# Fitting a nanobody to a MaoC family dehydratase

A loop glutamate stands out on this target, a bacterial MaoC family dehydratase: it accepts hydrogen bonds from both a threonine and a tryptophan of the starting nanobody.

Target: MVEYKPKGLFFEDFEVGQEFATTRRTVTDGDVVNFACLTGDFNPIHIDEVTASEGPFKKRIAHGLLGVAIMNGQMNQLGIFEGTTIAKAEDTNRYKAPIFIGDTVSTLIKIVGVKPSSKGGKGTVLADTYLINQRGEVVTESSNVILIKGRK

Starting nanobody: EVQLVESGGGVVQPGRSLRLSCAASGFTLRKWNMHWVRQAPGKGLEWIGNIHLGGSTEYNPSLKSLVTISRDDSTNTLYLQMNSLRAEDTAIYYCARELIVRPGDNFENLEFSWGKGTLVTVSS

Co-folded model of the target and the binder:
Amino acid sequence: MVEYKPKGLFFEDFEVGQEFATTRRTVTDGDVVNFACLTGDFNPIHIDEVTASEGPFKKRIAHGLLGVAIMNGQMNQLGIFEGTTIAKAEDTNRYKAPIFIGDTVSTLIKIVGVKPSSKGGKGTVLADTYLINQRGEVVTESSNVILIKGRK
Amino acid sequence: EVQLVESGGGVVQPGRSLRLSCAASGFTLRKWNMHWVRQAPGKGLEWIGNIHLGGSTEYNPSLKSLVTISRDDSTNTLYLQMNSLRAEDTAIYYCARELIVRPGDNFENLEFSWGKGTLVTVSS
Repeated sequence: MVEYKPKGLFFEDFEVGQEFATTRRTVTDGDVVNFACLTGDFNPIHIDEVTASEGPFKKRIAHGLLGVAIMNGQMNQLGIFEGTTIAKAEDTNRYKAPIFIGDTVSTLIKIVGVKPSSKGGKGTVLADTYLINQRGEVVTESSNVILIKGRK
Repeated sequence: EVQLVESGGGVVQPGRSLRLSCAASGFTLRKWNMHWVRQAPGKGLEWIGNIHLGGSTEYNPSLKSLVTISRDDSTNTLYLQMNSLRAEDTAIYYCARELIVRPGDNFENLEFSWGKGTLVTVSS
């Protein structure tokens, strides 16, 4: 039997001031269509090019929540949370700019808090995260509260 | 404040070994990716290797058989062991703290907090 060994960092491995940056990915038409199909969010601003072209952004935009989902997926690809996350307790998202089909995005993670559990054996990591496009613009900001396993 | 202070440099004969130290303060060394880098006279920076926050190491392939990077968490100190020193190993040696972890990026694309350096002279 092969035992699972978490690849992620434990609570004790985090320190305020650490930063992590992900690889990039391009947001595609397929991503937007698939997210609409998955969630049922068929708002015309995401799926109707005629409507979107007449609106303030002049073309379809990705769902704000698709941007958040991509950001969390990129964070997971780093491996720093793999198998060591107990739960994400909160996030607060701010949508700073539209994400267009064809934009290439990456995520910057900043550790801003590390709080041990009063019961021990785990702790809370506070992370601010930023989804950044190929023009250097922050399109989405998040404040994240993540409960992380301790080594013991 | 973050400080990195290298020591252990000096004049050494070819074929000998030398261990450099980097005393770290203002942060917990084992929680950061740390690097050793050198600069020979008149040359650019040459990456020697790193030790990741999880303890694994990577080395410049051209130096891998000659160097070992280690750390002592109790003293917050990073080490570079160099063996079989050659005249071309004459350089200023720096320890550096990786500021942003970027998976898969080359040394040239990384940003660092640098130490002051220690001079190693291998006299031939």

That glutamate, target Glu15, forms an acidic patch with Glu12 and Asp13, facing the binder's CDR1 loop. CDR2 meets target Leu9, and CDR3 runs along the target strand from Glu19 to Ala21.

All structures and binding changes here are computed predictions, not laboratory measurements. Substitutions are always in the binder, which is numbered sequentially, and each mutant is built on and compared with the best design so far.

## The strand and the acidic patch

Problem 1. After p.Val101Ser, does the nanobody bind more or less avidly?

Solution. Less avidly, the prediction suggests. Val101 forms backbone hydrogen bonds with target Glu19 and Ala21 and rests against Phe20, whereas the mutant cannot be placed reliably. Serine has the same backbone groups, so the loss of nonpolar surface or of valine's strand preference may be responsible.

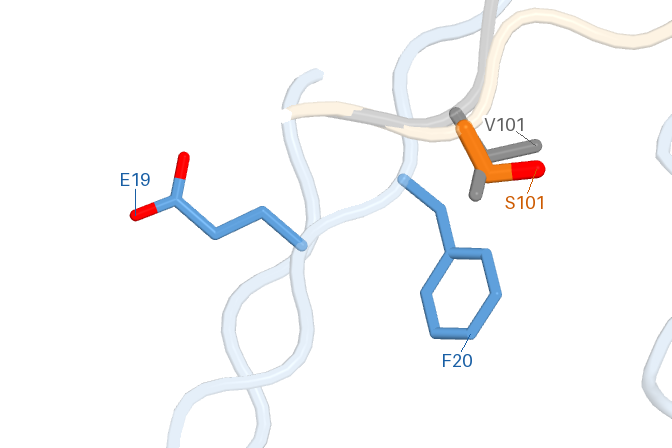
The p.Val101Ser substitution, with the old side chain gray, the new one orange, and target Glu19 and Phe20 blue. These views use one predicted model apiece and draw its polar contacts as dashes; some don't hold up in repeat predictions, and the text doesn't count them.

Problem 2. How does p.Phe27Leu + p.Arg30Gln affect the thermodynamic favourability of binding?

Solution. It is predicted to go down. Phe27 only grazes target Glu15, while Arg30 forms a salt bridge with target Asp13. The mutant's binding geometry is uncertain. Neutral glutamine cannot keep the salt bridge, but either substitution could be at fault.

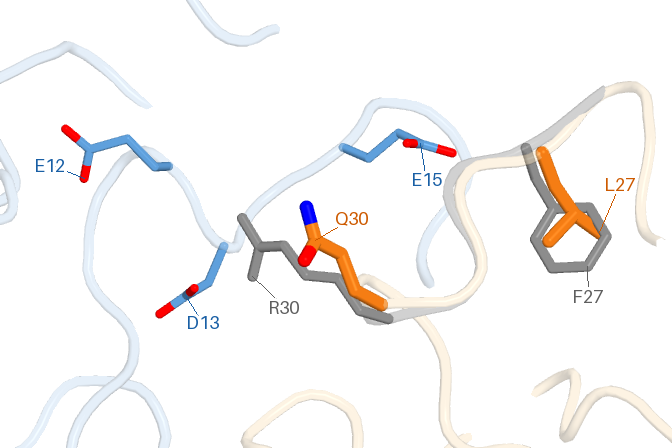
The p.Phe27Leu + p.Arg30Gln substitutions beside target Glu12, Asp13 and Glu15.

Problem 3. Is p.Ile100Leu a gain, a loss or neutral for binding?

Solution. A predicted loss. Ile100 lies across target Glu19, Phe20 and Ala21, and with leucine no dependable complex emerges. The residues are isomers, which suggests that shape matters here, perhaps isoleucine's branch next to the backbone.

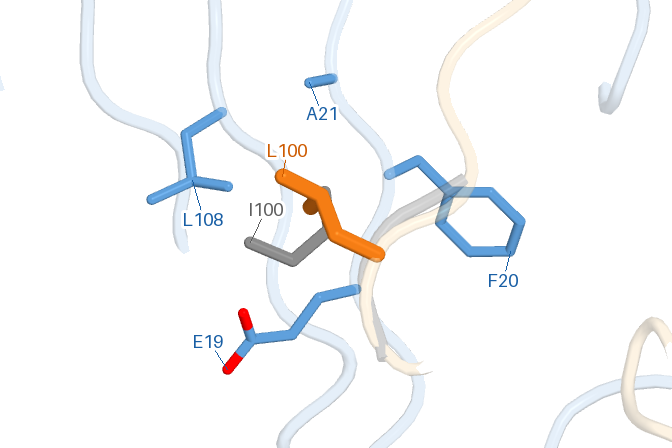
The p.Ile100Leu substitution with target Glu19, Phe20, Ala21 and Leu108.

Problem 4. Is binding diminished in p.Lys31His + p.Leu99Thr + p.Pro103Lys?

Solution. Yes, predicted binding is diminished. Lys31 hydrogen-bonds to the target's Glu12 backbone and lies against Asp13 and Glu15, Leu99 brushes target Glu19, and Pro103 leans on target Leu78. The mutant has no trustworthy placement. Losing positive charge near the acids or adding it beside a leucine could hurt, but the effects cannot be separated.

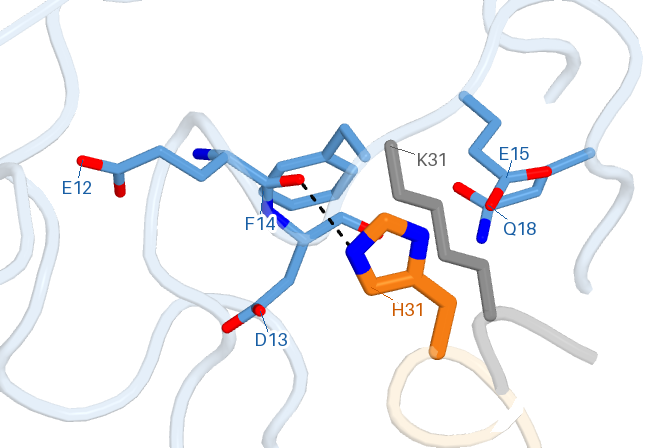
The p.Lys31His substitution among target Glu12, Asp13, Glu15 and Gln18.

Problem 5. For binding, is p.Arg30Gly + p.Val101Tyr + p.Arg102Met an upgrade or a downgrade?

Solution. A predicted downgrade. The original residues supply the salt bridge to target Asp13 and packing against target Phe20 and Ala21, and what replaces these contacts is uncertain. Glycine's missing charge and tyrosine's bulk are plausible causes, neither tested alone.

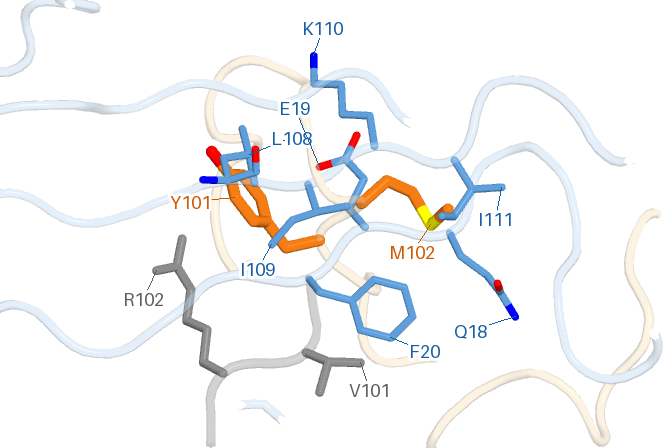
The p.Val101Tyr + p.Arg102Met substitutions laid onto the earlier pose, near target Gln18, Glu19, Phe20 and Leu108.

## Along CDR3

Problem 6. Would dropping p.Arg102Lys from a panel mean missing a better binder?

Solution. No, it is predicted to bind about the same, so Arg102 stays. Lysine sits against target Ala21 just as arginine does. Either long, positively charged side chain apparently serves.

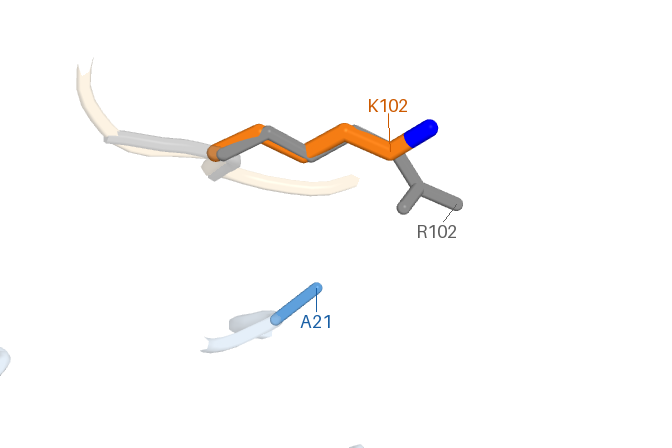
The p.Arg102Lys substitution beside target Ala21.

Problem 7. Does p.Leu99Ile make the nanobody bind more or less avidly?

Solution. Less avidly, as modelled. Leu99 scarcely reaches target Glu19, yet the isoleucine mutant finds no convincing position on the target. So faint a contact does not explain the result.

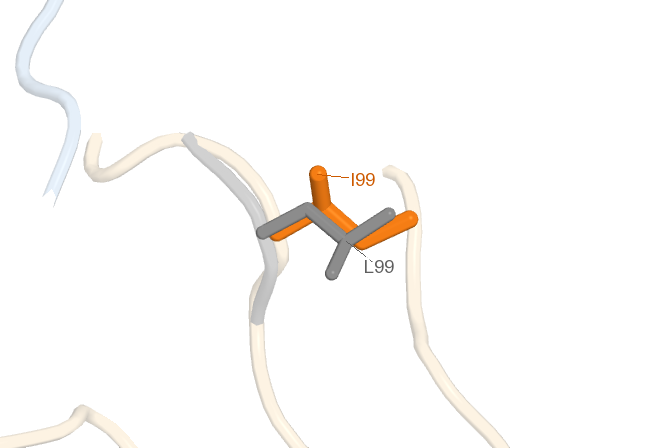
The p.Leu99Ile substitution, with no target residue close enough to draw.

Problem 8. What does p.Leu99Asn do to the thermodynamic favourability of binding?

Solution. Computed favourability goes up, and Asn99 is carried forward. Like leucine, asparagine only brushes target Glu19, so that contact offers no explanation. Position 99 may instead influence the shape of CDR3 just before it meets the target strand.

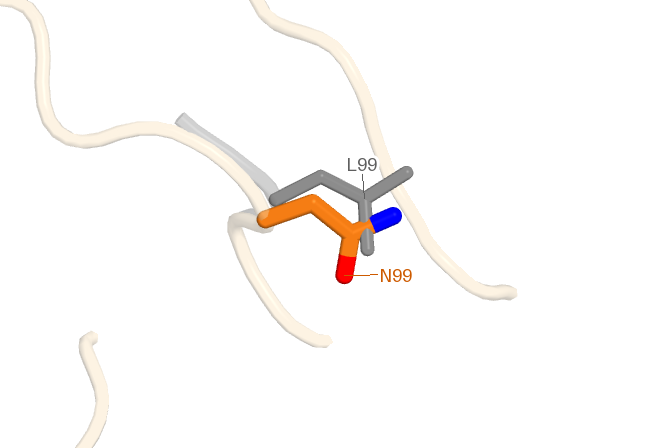
The p.Leu99Asn substitution, with no target residue within drawing range.

## The CDR1 and CDR3 contacts

Problem 9. Does p.Lys31His + p.Val101Arg + p.Pro103Leu count as gain, loss or neutral?

Solution. A large predicted loss. Lys31 lies against target Asp13 and Glu15, Val101 pairs with the target strand, and Pro103 meets target Leu78. The mutant yields no reliable complex. Arginine may suit the spot beside target Phe20 poorly, though no single substitution can be blamed.

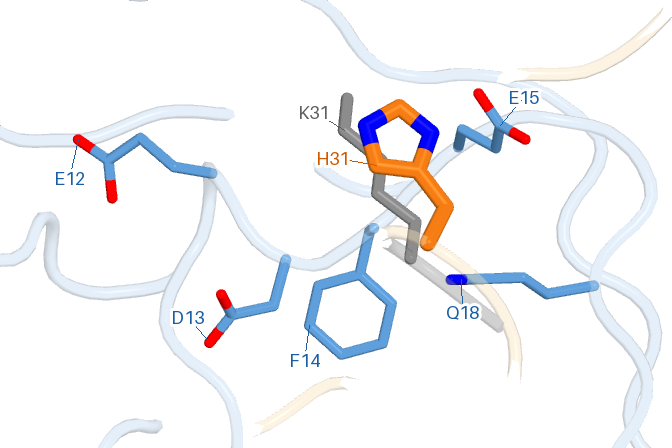
The p.Lys31His substitution laid onto the earlier pose, among target Glu12, Asp13, Glu15 and Gln18.

Problem 10. Does p.Thr28Asn + p.Arg102Ile diminish binding?

Solution. Yes, greatly, according to the prediction. Thr28 hydrogen-bonds to target Glu15 through both backbone and side chain, and Arg102 rests on target Ala21. The new contacts cannot be assigned. Asparagine may miss the hydroxyl's bonding geometry, or isoleucine may lack the reach and charge that arginine and lysine share.

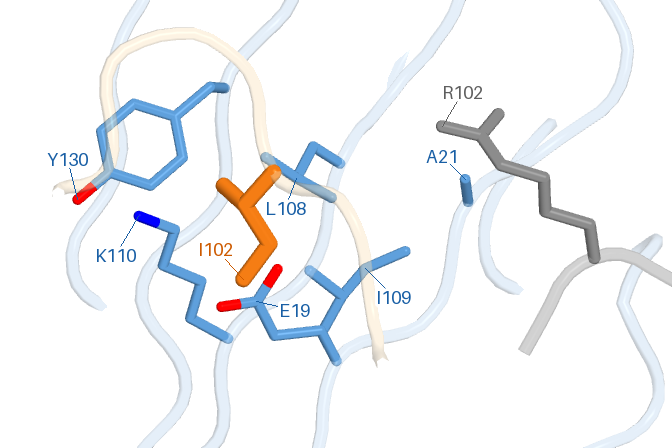
The p.Arg102Ile substitution laid onto the earlier pose, near target Glu19, Ala21, Leu108 and Tyr130.

Problem 11. Is p.Ile100Tyr an upgrade or a downgrade for binding?

Solution. A steep predicted downgrade. Isoleucine's fit along target Glu19 to Ala21 gives way to an uncertain placement. With leucine also disfavoured, this position seems to want a compact, β-branched side chain, and an aromatic ring may be too large.

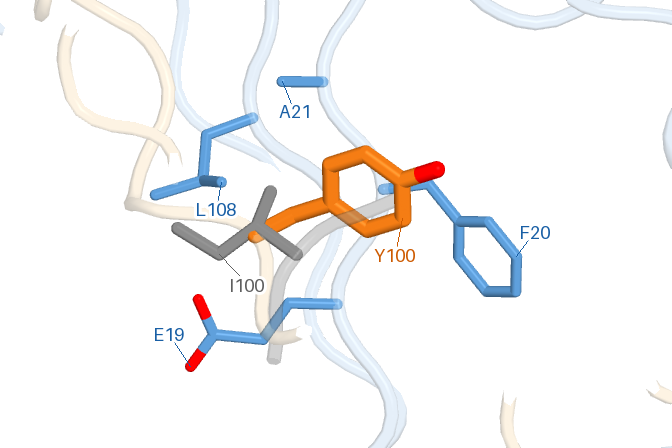
The p.Ile100Tyr substitution laid onto the earlier pose, with target Glu19, Phe20, Ala21 and Leu108.

## CDR2 and neighbouring CDR1

Problem 12. If p.Gly54Arg + p.Phe112Leu is set aside, is a better binder missed?

Solution. Yes, it is predicted to bind better, and both substitutions are kept. Gly54 has no lasting target contact, whereas Arg54 hydrogen-bonds to the backbone of target Lys7 and Gly79. Binder Arg30 also gains a hydrogen bond to the target's Glu12 backbone, while nearing the like-charged target Arg151. Residue 112 makes no steady contact in either form, so position 54 is the likelier contributor, though it is not tested alone.

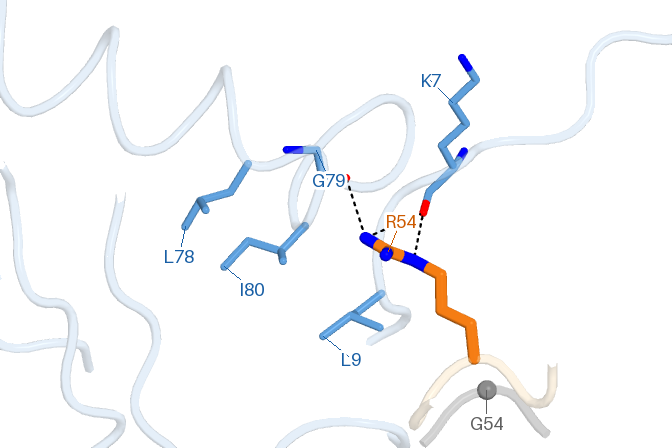
The p.Gly54Arg substitution with target Lys7, Leu9 and Gly79.

Problem 13. With p.Lys31Ser, is the target bound more or less avidly?

Solution. Less avidly, by prediction. Ser31 keeps the hydrogen bond from its backbone to target Gln18 but loses lysine's bond to the Glu12 backbone and its packing against Asp13 and Glu15. Binder Trp32 also stops resting on target Glu15. Lysine's length and positive charge probably both suit this acidic patch.

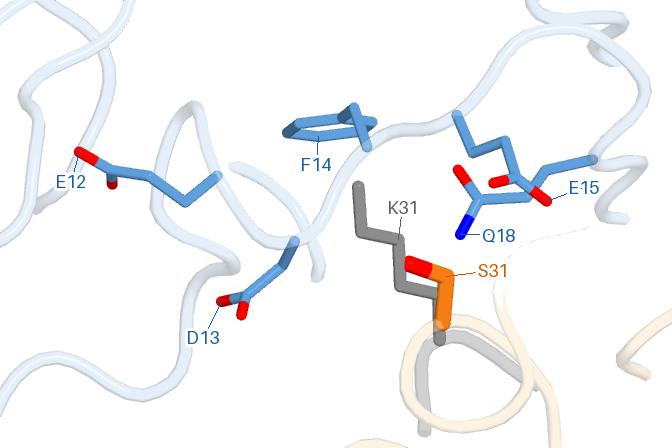
The p.Lys31Ser substitution among target Glu12, Asp13, Glu15 and Gln18.

Problem 14. How does the thermodynamic favourability of binding respond to p.Arg54Gln?

Solution. It is predicted to rise, and Gln54 enters the best design so far. Glutamine keeps the hydrogen bond to the target's Lys7 backbone, gives up the one to Gly79, and settles against Leu9. That packing, perhaps with less positive charge near target Lys7, appears to outweigh the lost bond.

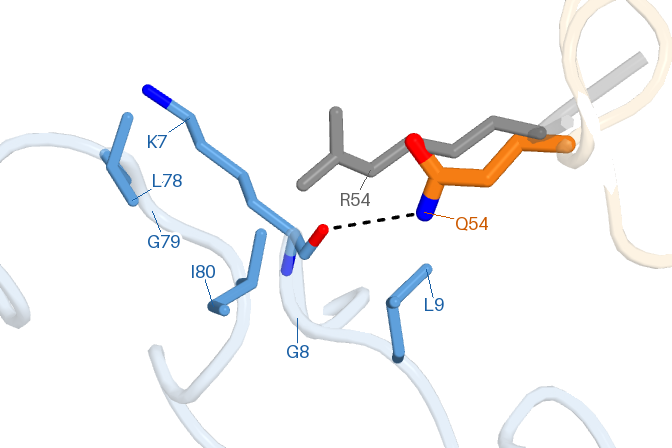
The p.Arg54Gln substitution with target Lys7, Leu9 and Gly79.

Problem 15. Which label fits p.His52Asn + p.Gln54Tyr + p.Asp105Ala: gain, loss or neutral?

Solution. A predicted gain, and all three are carried forward. Tyr54 stays against target Leu9 without glutamine's bond to Lys7, and binder Leu53 now also reaches target Phe20. Positions 52 and 105 have no persistent target contact before or after. Broader nonpolar packing may explain the gain, but the credit cannot be divided.

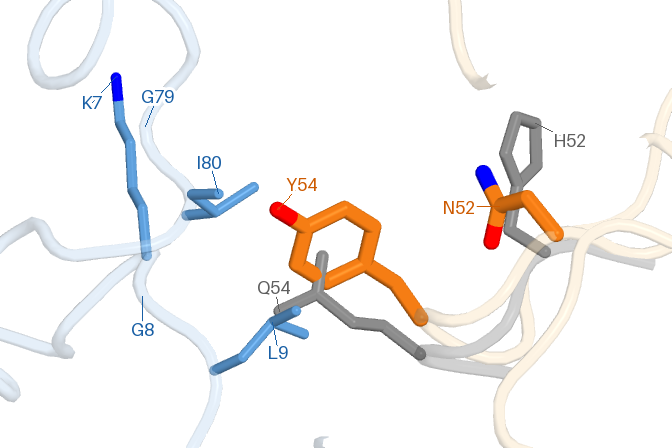
The p.His52Asn + p.Gln54Tyr substitutions with target Lys7, Leu9, Gly79 and Ile80.

## The acidic patch and the periphery

Problem 16. Is binding to the target diminished by p.Lys31Asp?

Solution. Yes, modelled binding falls sharply. Lys31 reaches among target Glu12, Asp13 and Glu15, while the aspartate mutant has no credible bound arrangement. Repulsion between acids would explain why aspartate costs more than neutral serine does.

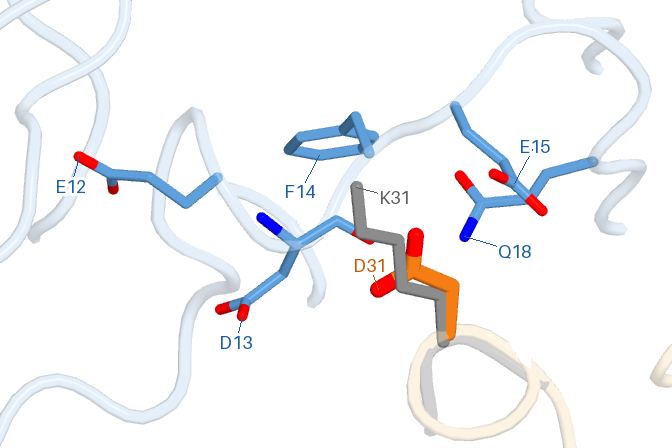
The p.Lys31Asp substitution laid onto the earlier pose, among target Glu12, Asp13, Glu15 and Gln18.

Problem 17. Does p.Phe27Glu upgrade or downgrade binding?

Solution. It is a large predicted downgrade. Phe27 only skims target Glu15, too little to explain why the mutant cannot be positioned reliably. Phenylalanine here often supports the fold of CDR1, so glutamate may unsettle the loop, and it may also repel Glu15.

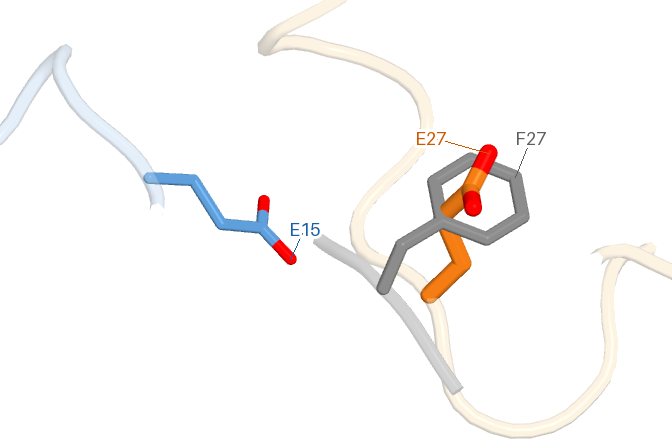
The p.Phe27Glu substitution beside target Glu15.

Problem 18. Would omitting p.Glu111Lys mean overlooking a better binder?

Solution. No, expected binding is about the same, and Glu111 stays. Neither side chain engages the target consistently, which is probably why reversing the charge matters so little.

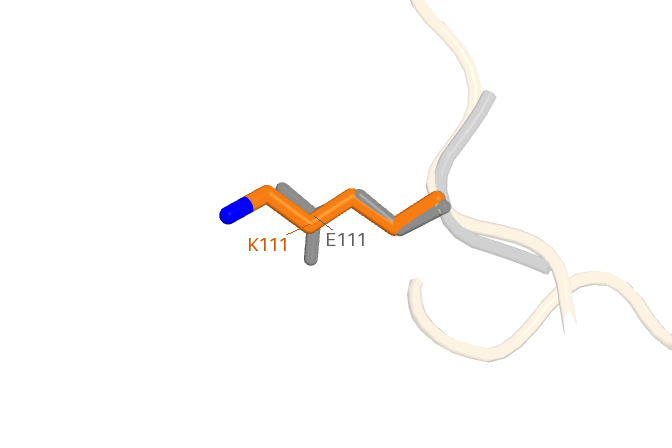
The p.Glu111Lys substitution, with no target residue near enough to show.

## The whole interface

The best design overall is the mutant from Problem 15, which differs from the start by p.His52Asn + p.Gly54Tyr + p.Leu99Asn + p.Asp105Ala + p.Phe112Leu. Its predicted binding is far better than the starting nanobody's, and its interface is modelled with confidence.

Final design: EVQLVESGGGVVQPGRSLRLSCAASGFTLRKWNMHWVRQAPGKGLEWIGNINLYGSTEYNPSLKSLVTISRDDSTNTLYLQMNSLRAEDTAIYYCARENIVRPGANFENLELSWGKGTLVTVSS

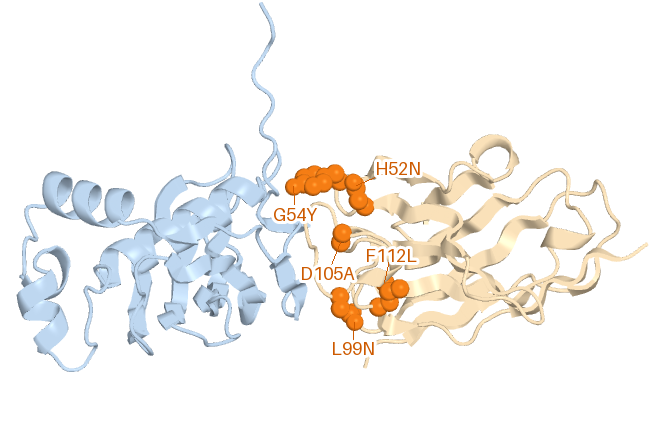
The final complex, with the target pale blue, the binder pale orange, and side chains that differ from the start as orange spheres.

At the target's acidic patch, the predictions favour hydrogen-bond donors and positive charge in CDR1: Thr28 and Trp32 for target Glu15, Arg30 for target Asp13, and the long Lys31 across the patch. Of these, only Lys31 is tested by single substitutions.

Along the target strand, they favour β-branched, nonpolar Ile100 and Val101, with Val101 pairing backbone to backbone. Arginine or lysine serves at 102, and Pro103 covers target Leu78. Asparagine is preferred at 99, for reasons the contacts do not reveal.

In CDR2, they favour packing against target Leu9 and Phe20, supplied by Leu53 and a sizeable neutral residue at 54: glutamine, or tyrosine in company with Asn52 and Ala105.

The predictions argue against acids at binder positions 27 and 31, serine at 31 or 101, isoleucine at 99, and leucine or tyrosine at 100. Beside this target strand, even an exchange between isomers can weaken predicted binding.